The target was a helicase associated domain-containing protein from Streptomyces.

Target sequence: MSHTITPSGSQTHRPSQWLPKTTPHWLSYNPLETTPDIEVHRTRLAAADEHTHRARVRIPGDAGFETNLGAARVYHELHGTLAAPRGATVLDIAIGQWLTNVRRPGGLGKDPARAQRRAAALTAIDPDWNPGTLGWTVDWQRHYTYLAQLLAEGARPATIVPGVTRHGEDIGRWLASQRRNWDRLNAEQQHRLAELGVKKAPRARKTAAKTATASGPRAGGEPFQKGLKALQQYVAREGRLPGRAVVERLPDGTEHRTGNQKARRDKLDPAQLSALAEAGVHWAAG

Starting minibinder: MEKSADALIELMMIMYKRGKLDFDQIIDYLASYFEKNYSKEEYEAFLAFLKEYKEDLKEAFEKSENPEKVLKNFIKHFFKLIE

All structures and binding outcomes here were computed predictions, with no affinity measurements behind them.

## Round 1

The binder received p.Glu10Leu/p.Phe74Trp. Its Glu10 had no stable target contact, while Phe74 in helix 4 rested on target Trp26 and Leu27. The variant ranked far worse than the starting design, which remained the incumbent. No reliable binding pose emerged. Tryptophan may have been too bulky for this site, but neither swap was tested alone.

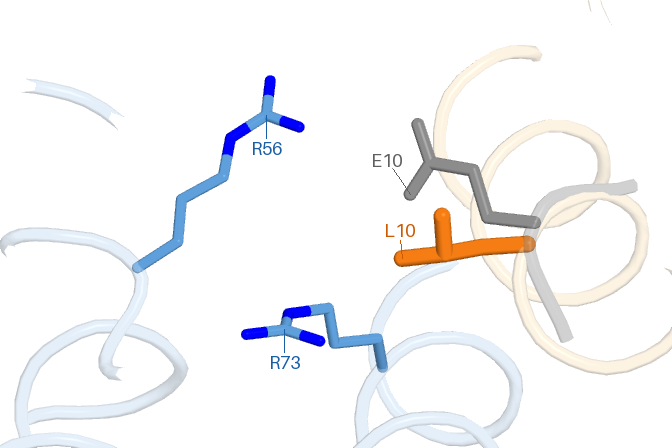
Swap p.Glu10Leu is overlaid on the earlier pose near target Arg56 and Arg73, with the old side chain gray, the new one orange and target residues blue. In every panel, a dashed line is a polar contact in that particular model; the text goes by what most predictions agree on, which may be fewer bonds.

## Round 2

In p.Ile14Met/p.Tyr33Phe/p.Asn37Asp, the original Ile14 grazed target Glu66 and Thr67, and Tyr33 and Asn37 lay against target Leu78. The modelled interaction got weaker. The pose shifted, Met14 packed against target Glu66, and both other positions kept their partner, so the contacts did not explain the decline.

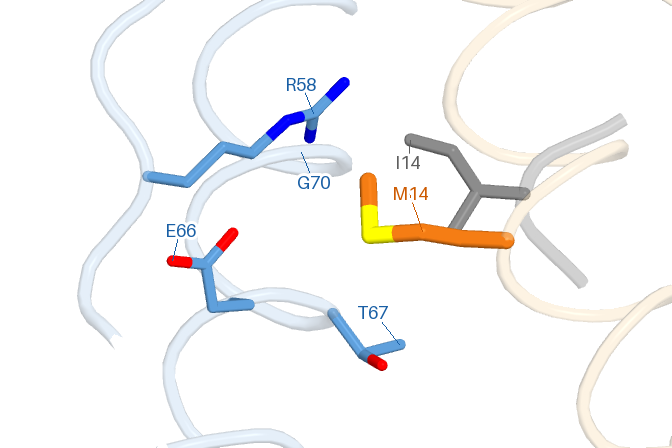
Swap p.Ile14Met is shown with target Arg58, Glu66, Thr67 and Gly70.

## Round 3

Next came p.Tyr33Phe/p.Ala60Tyr/p.Asn73Leu. Binder Tyr33 contacted target Leu78, while Ala60 and Asn73 brushed target Leu27 and Trp26, respectively. The ranking was essentially unchanged, and the incumbent stayed. Phe33 kept its contact, Tyr60 covered target Pro24 and Leu27, and Leu73 remained peripheral. Contacts lost at binder Ala7 and Asn37 may have offset the gains.

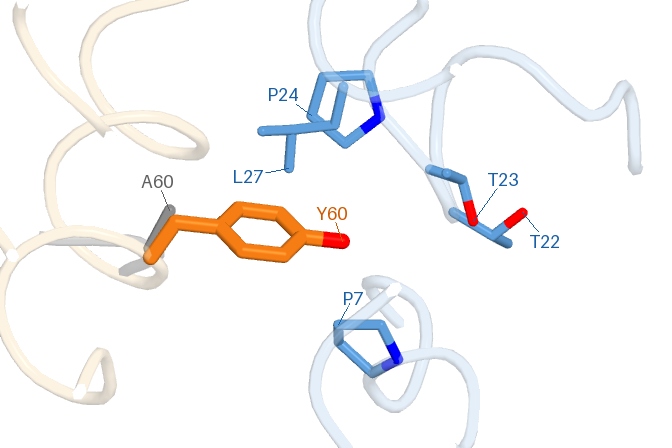
Swap p.Ala60Tyr is overlaid on the new pose, with target residues including Pro24 and Leu27.

## Round 4

The single swap p.Arg18Gln replaced a helix 1 residue that touched target Ala63 and hydrogen-bonded to target Thr67. This design ranked better and became the incumbent. Gln18 kept that hydrogen bond and added another to the backbone of target Ala63, while binder Met12 reached target Leu91 in the shifted pose. A shorter, neutral amide, able to both donate and accept hydrogen bonds, probably suited this uncharged site.

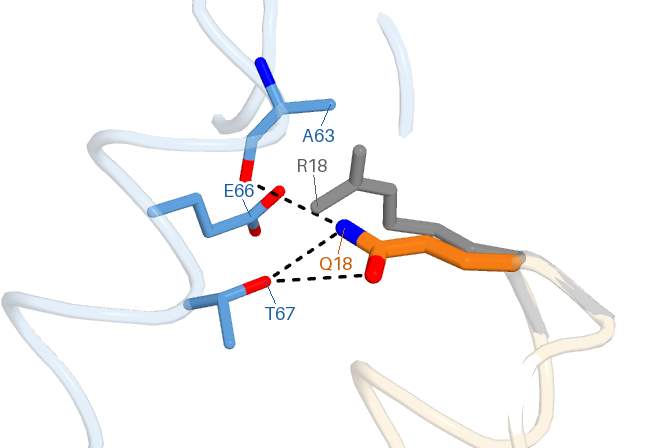
Swap p.Arg18Gln is overlaid on the new pose beside target Ala63, Glu66 and Thr67.

## Round 5

Before p.Met15Val/p.Tyr33Asn/p.Phe49Tyr, binder Met15 skimmed target Thr67 and Ile93, Tyr33 met target Leu78, and Phe49 met target Trp26. With the swaps, the modelled interaction became much weaker. All three new side chains made only glancing contact, and binder Asp56 lost target Pro24. Reduced aromatic packing at positions 33 and 49 was a plausible cause.

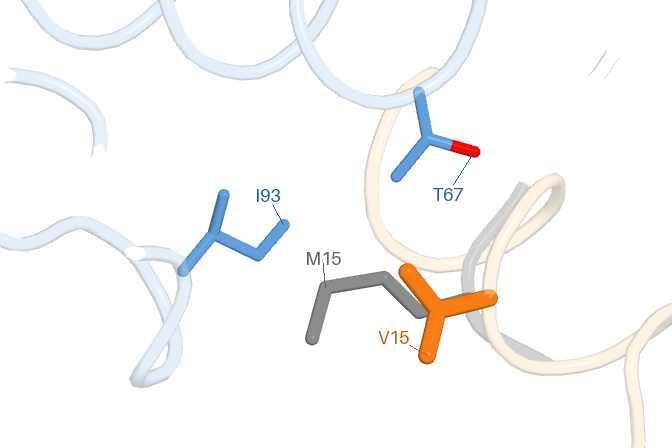
Swap p.Met15Val is overlaid on the new pose near target Thr67 and Ile93.

## Round 6

This round tested p.Leu57Phe/p.Val70Ala/p.Ile82Leu. Binder Leu57 sat against target Leu27, Val70 lightly touched target Leu27 and Tyr29, and Ile82 had no lasting partner. The result ranked worse. None of the new residues held a target contact, and binder Met12, Tyr53 and Ala60 also lost packing. The size changes at 57 and 70 may have disturbed the fit around target Leu27.

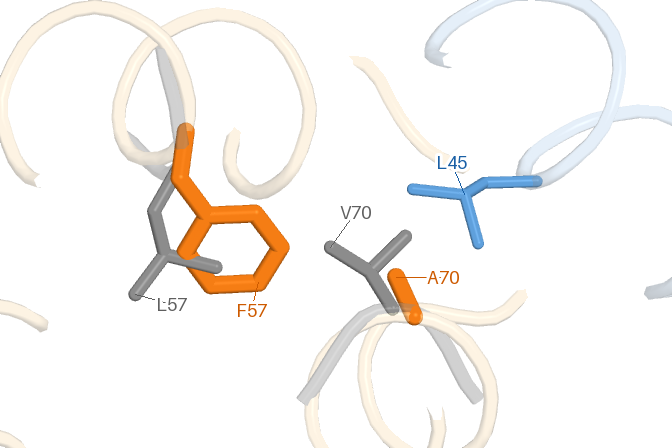
Swaps p.Leu57Phe/p.Val70Ala are overlaid on the new pose with target Leu45.

## Round 7

Swap p.Ala7Met lengthened a helix 1 side chain that lay against target Arg73 and Val74. A weaker modelled interaction followed. Met7 contacted target Arg73 and Glu77 but left Val74. Binder Lys3 and Ser4 gained contacts, while Tyr33 lost target Leu78. Alanine's small size probably let the helix sit closer to this hydrophobic surface.

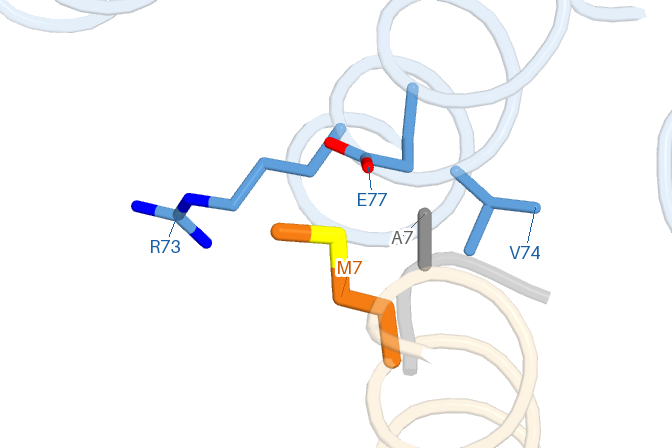
Swap p.Ala7Met is shown with target Arg73, Val74 and Glu77.

## Round 8

The pair p.Gln18Ser/p.Leu57Asn replaced the glutamine hydrogen-bonded to target Ala63 and Thr67 and the leucine resting on target Leu27. It ranked far worse than the incumbent. Neither new residue kept a stable contact, and the binder adopted a different pose. Serine was probably too short and asparagine too polar, although their effects could not be separated.

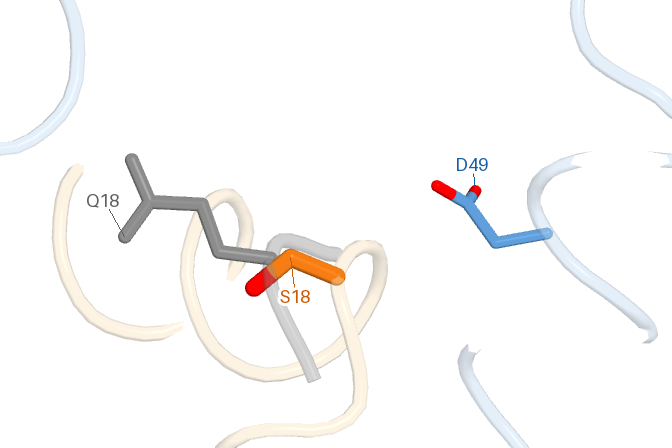
Swap p.Gln18Ser is overlaid on the new pose with target Asp49.

## Round 9

Both swaps in p.Asp6Leu/p.Leu8Phe fell in binder helix 1, where Asp6 grazed target Glu77 and Leu8 contacted target Leu91. The modelled interaction got stronger, and both were carried forward. Leu6 had no steady partner, Phe8 spanned target Val74 and Leu91, and binder Ser4 gained target Glu77 and Leu78, though Ala60 lost target Leu27. The ring may have covered more hydrophobic surface, and removing an acid near Glu77 may have eased repulsion.

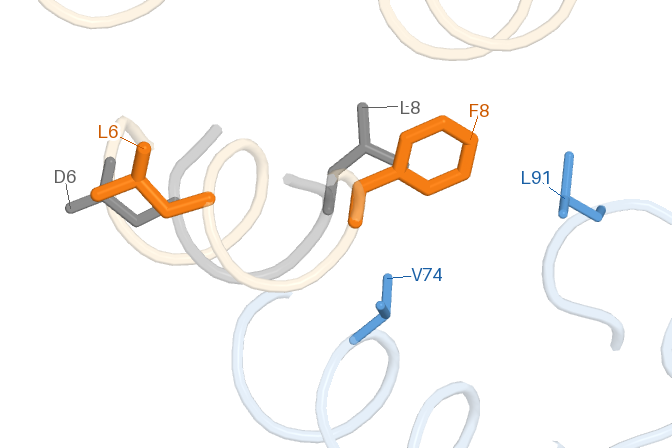
Swaps p.Asp6Leu/p.Leu8Phe are shown with target Val74 and Leu91.

## Round 10

The incumbent then received p.Lys3Tyr/p.Asn73Trp/p.Ile82Gln. Its Lys3 brushed target Glu77, Asn73 skirted target Trp26, Ser28 and Tyr29, and Ile82 held no contact. The variant ranked much worse. Trp73 packed against target Trp26 and His41, while Tyr3 and Gln82 made only faint contact. Binder Asp56 lost target Pro24 and Phe74 lost target Leu27, suggesting that added bulk displaced existing packing.

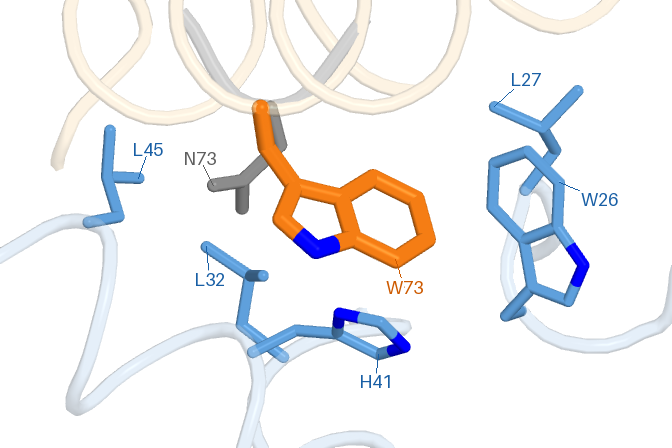
Swap p.Asn73Trp is overlaid on the new pose, with target residues including Trp26, Leu27 and His41.

## Round 11

In p.Ala7Leu/p.Leu11Trp/p.Glu83Leu, the original Ala7 touched target Val74, Leu11 nestled among target Thr67, Gly70, Ala71, Val74 and Ile93, and Glu83 had no stable partner. The modelled interaction weakened sharply. The binder could not be placed with confidence. The larger helix 1 residues may have overfilled a closely fitting surface.

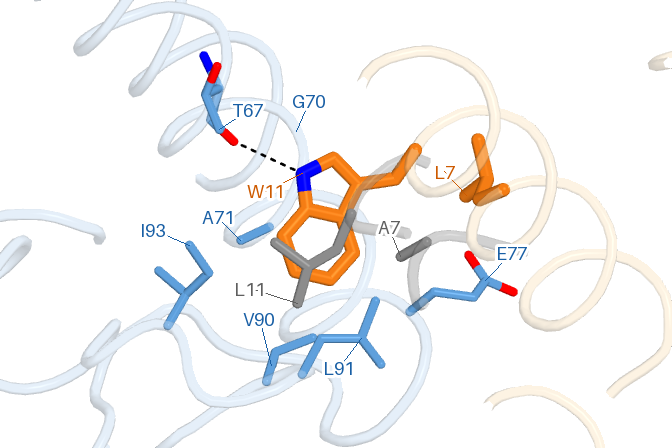
Swaps p.Ala7Leu/p.Leu11Trp are shown with target residues including Thr67, Gly70, Ala71 and Ile93.

## Round 12

Neither residue replaced in p.Glu41Lys/p.Phe78Asn made lasting contact with the target. The design ranked far worse. Lys41 stayed unengaged, while Asn78 met target Trp26 and Leu27 in a different pose. Binder Phe78 may have supported the helical core, a role a small polar residue would fill poorly.

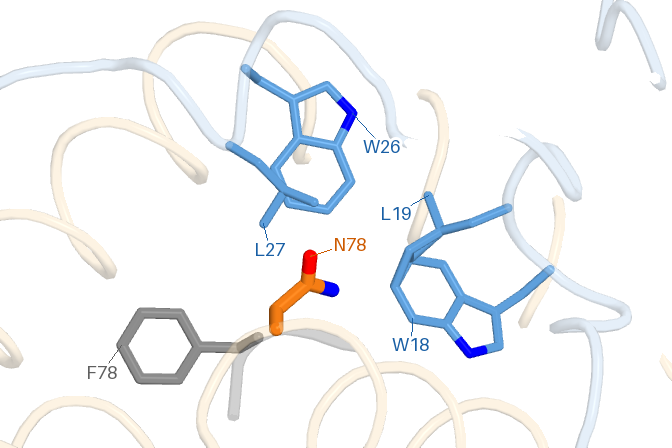
Swap p.Phe78Asn is overlaid on the new pose with target Trp18, Leu19, Trp26 and Leu27.

## Round 13

Swaps p.Tyr29Lys/p.Tyr33Phe/p.Glu35Lys altered binder helix 2, where Tyr29 leaned on target Leu91, Tyr33 on target Leu78, and Glu35 had no steady contact. Ranking better, this variant became the incumbent. Phe33 covered target Val74 and Leu78, Lys29 grazed target Leu91 and Asp92, and Lys35 remained unengaged. Broader hydrophobic packing and positive charge near Asp92 may both have helped. Phe33 had appeared in rounds 2 and 3 without a net gain, so it could not be credited alone.

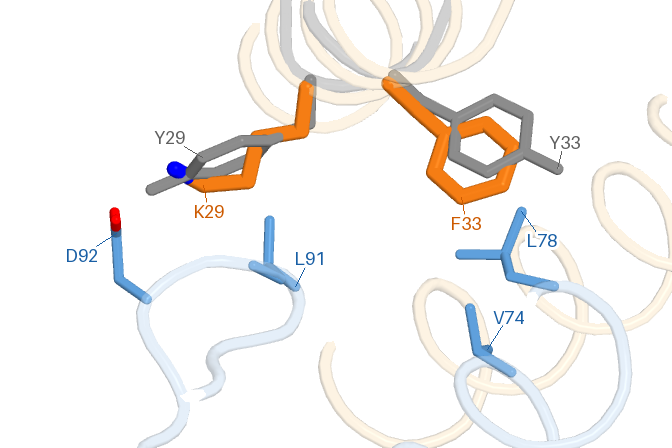
Swaps p.Tyr29Lys/p.Tyr33Phe are shown with target Val74, Leu78, Leu91 and Asp92.

## Round 14

Swap p.Lys3Arg replaced a lysine that only just reached target Glu77. The modelled interaction stayed about level, and the incumbent was retained. Arg3 formed a salt bridge with Glu77, and binder Glu10 and Glu68 formed others with target Arg56. Such pairs may have added little because exposed charges are already well solvated.

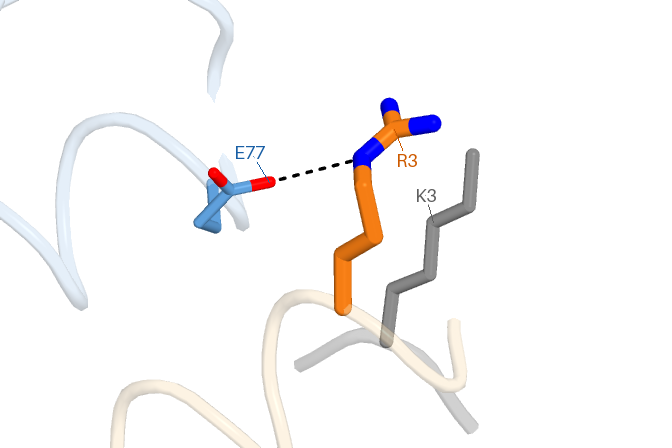
Swap p.Lys3Arg is shown with target Glu77.

## Final design and target preferences

The best design came from round 13 and carried p.Asp6Leu/p.Leu8Phe/p.Arg18Gln/p.Tyr29Lys/p.Tyr33Phe/p.Glu35Lys. It ranked far better than the start, with a confidently predicted interface.

Final sequence: MEKSALAFIELMMIMYKQGKLDFDQIIDKLASFFKKNYSKEEYEAFLAFLKEYKEDLKEAFEKSENPEKVLKNFIKHFFKLIE

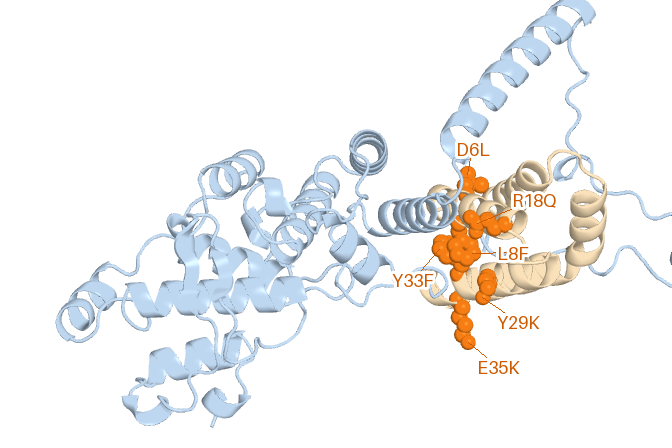
The final complex is shown with the target pale blue, the binder pale orange and side chains that differ from the start as orange spheres.

The predictions favored a binder covering two largely hydrophobic patches. At the first, around target Val74, Leu78, Leu91 and Ile93, they favored a small residue at binder position 7, leucine at 11 and phenylalanines at 8 and 33. Alongside these, Gln18 hydrogen-bonded to target Ala63 and Thr67 and was the only improvement isolated as a single swap. At the second patch, around target Pro24, Trp26 and Leu27, they favored keeping the rings of binder Phe49, Tyr53, Phe74 and His77, probably supported by hydrophobic Leu57 and Phe78.

The predictions disfavored extra bulk at binder position 7. Less certainly, because the swaps came in combinations, they also disfavored tryptophan at 11, 73 or 74, serine at 18, and asparagine at 33, 57 or 78. Added salt bridges brought no clear predicted gain, and the modelled interaction was strongest with close hydrophobic packing bordered by well-placed hydrogen bonds.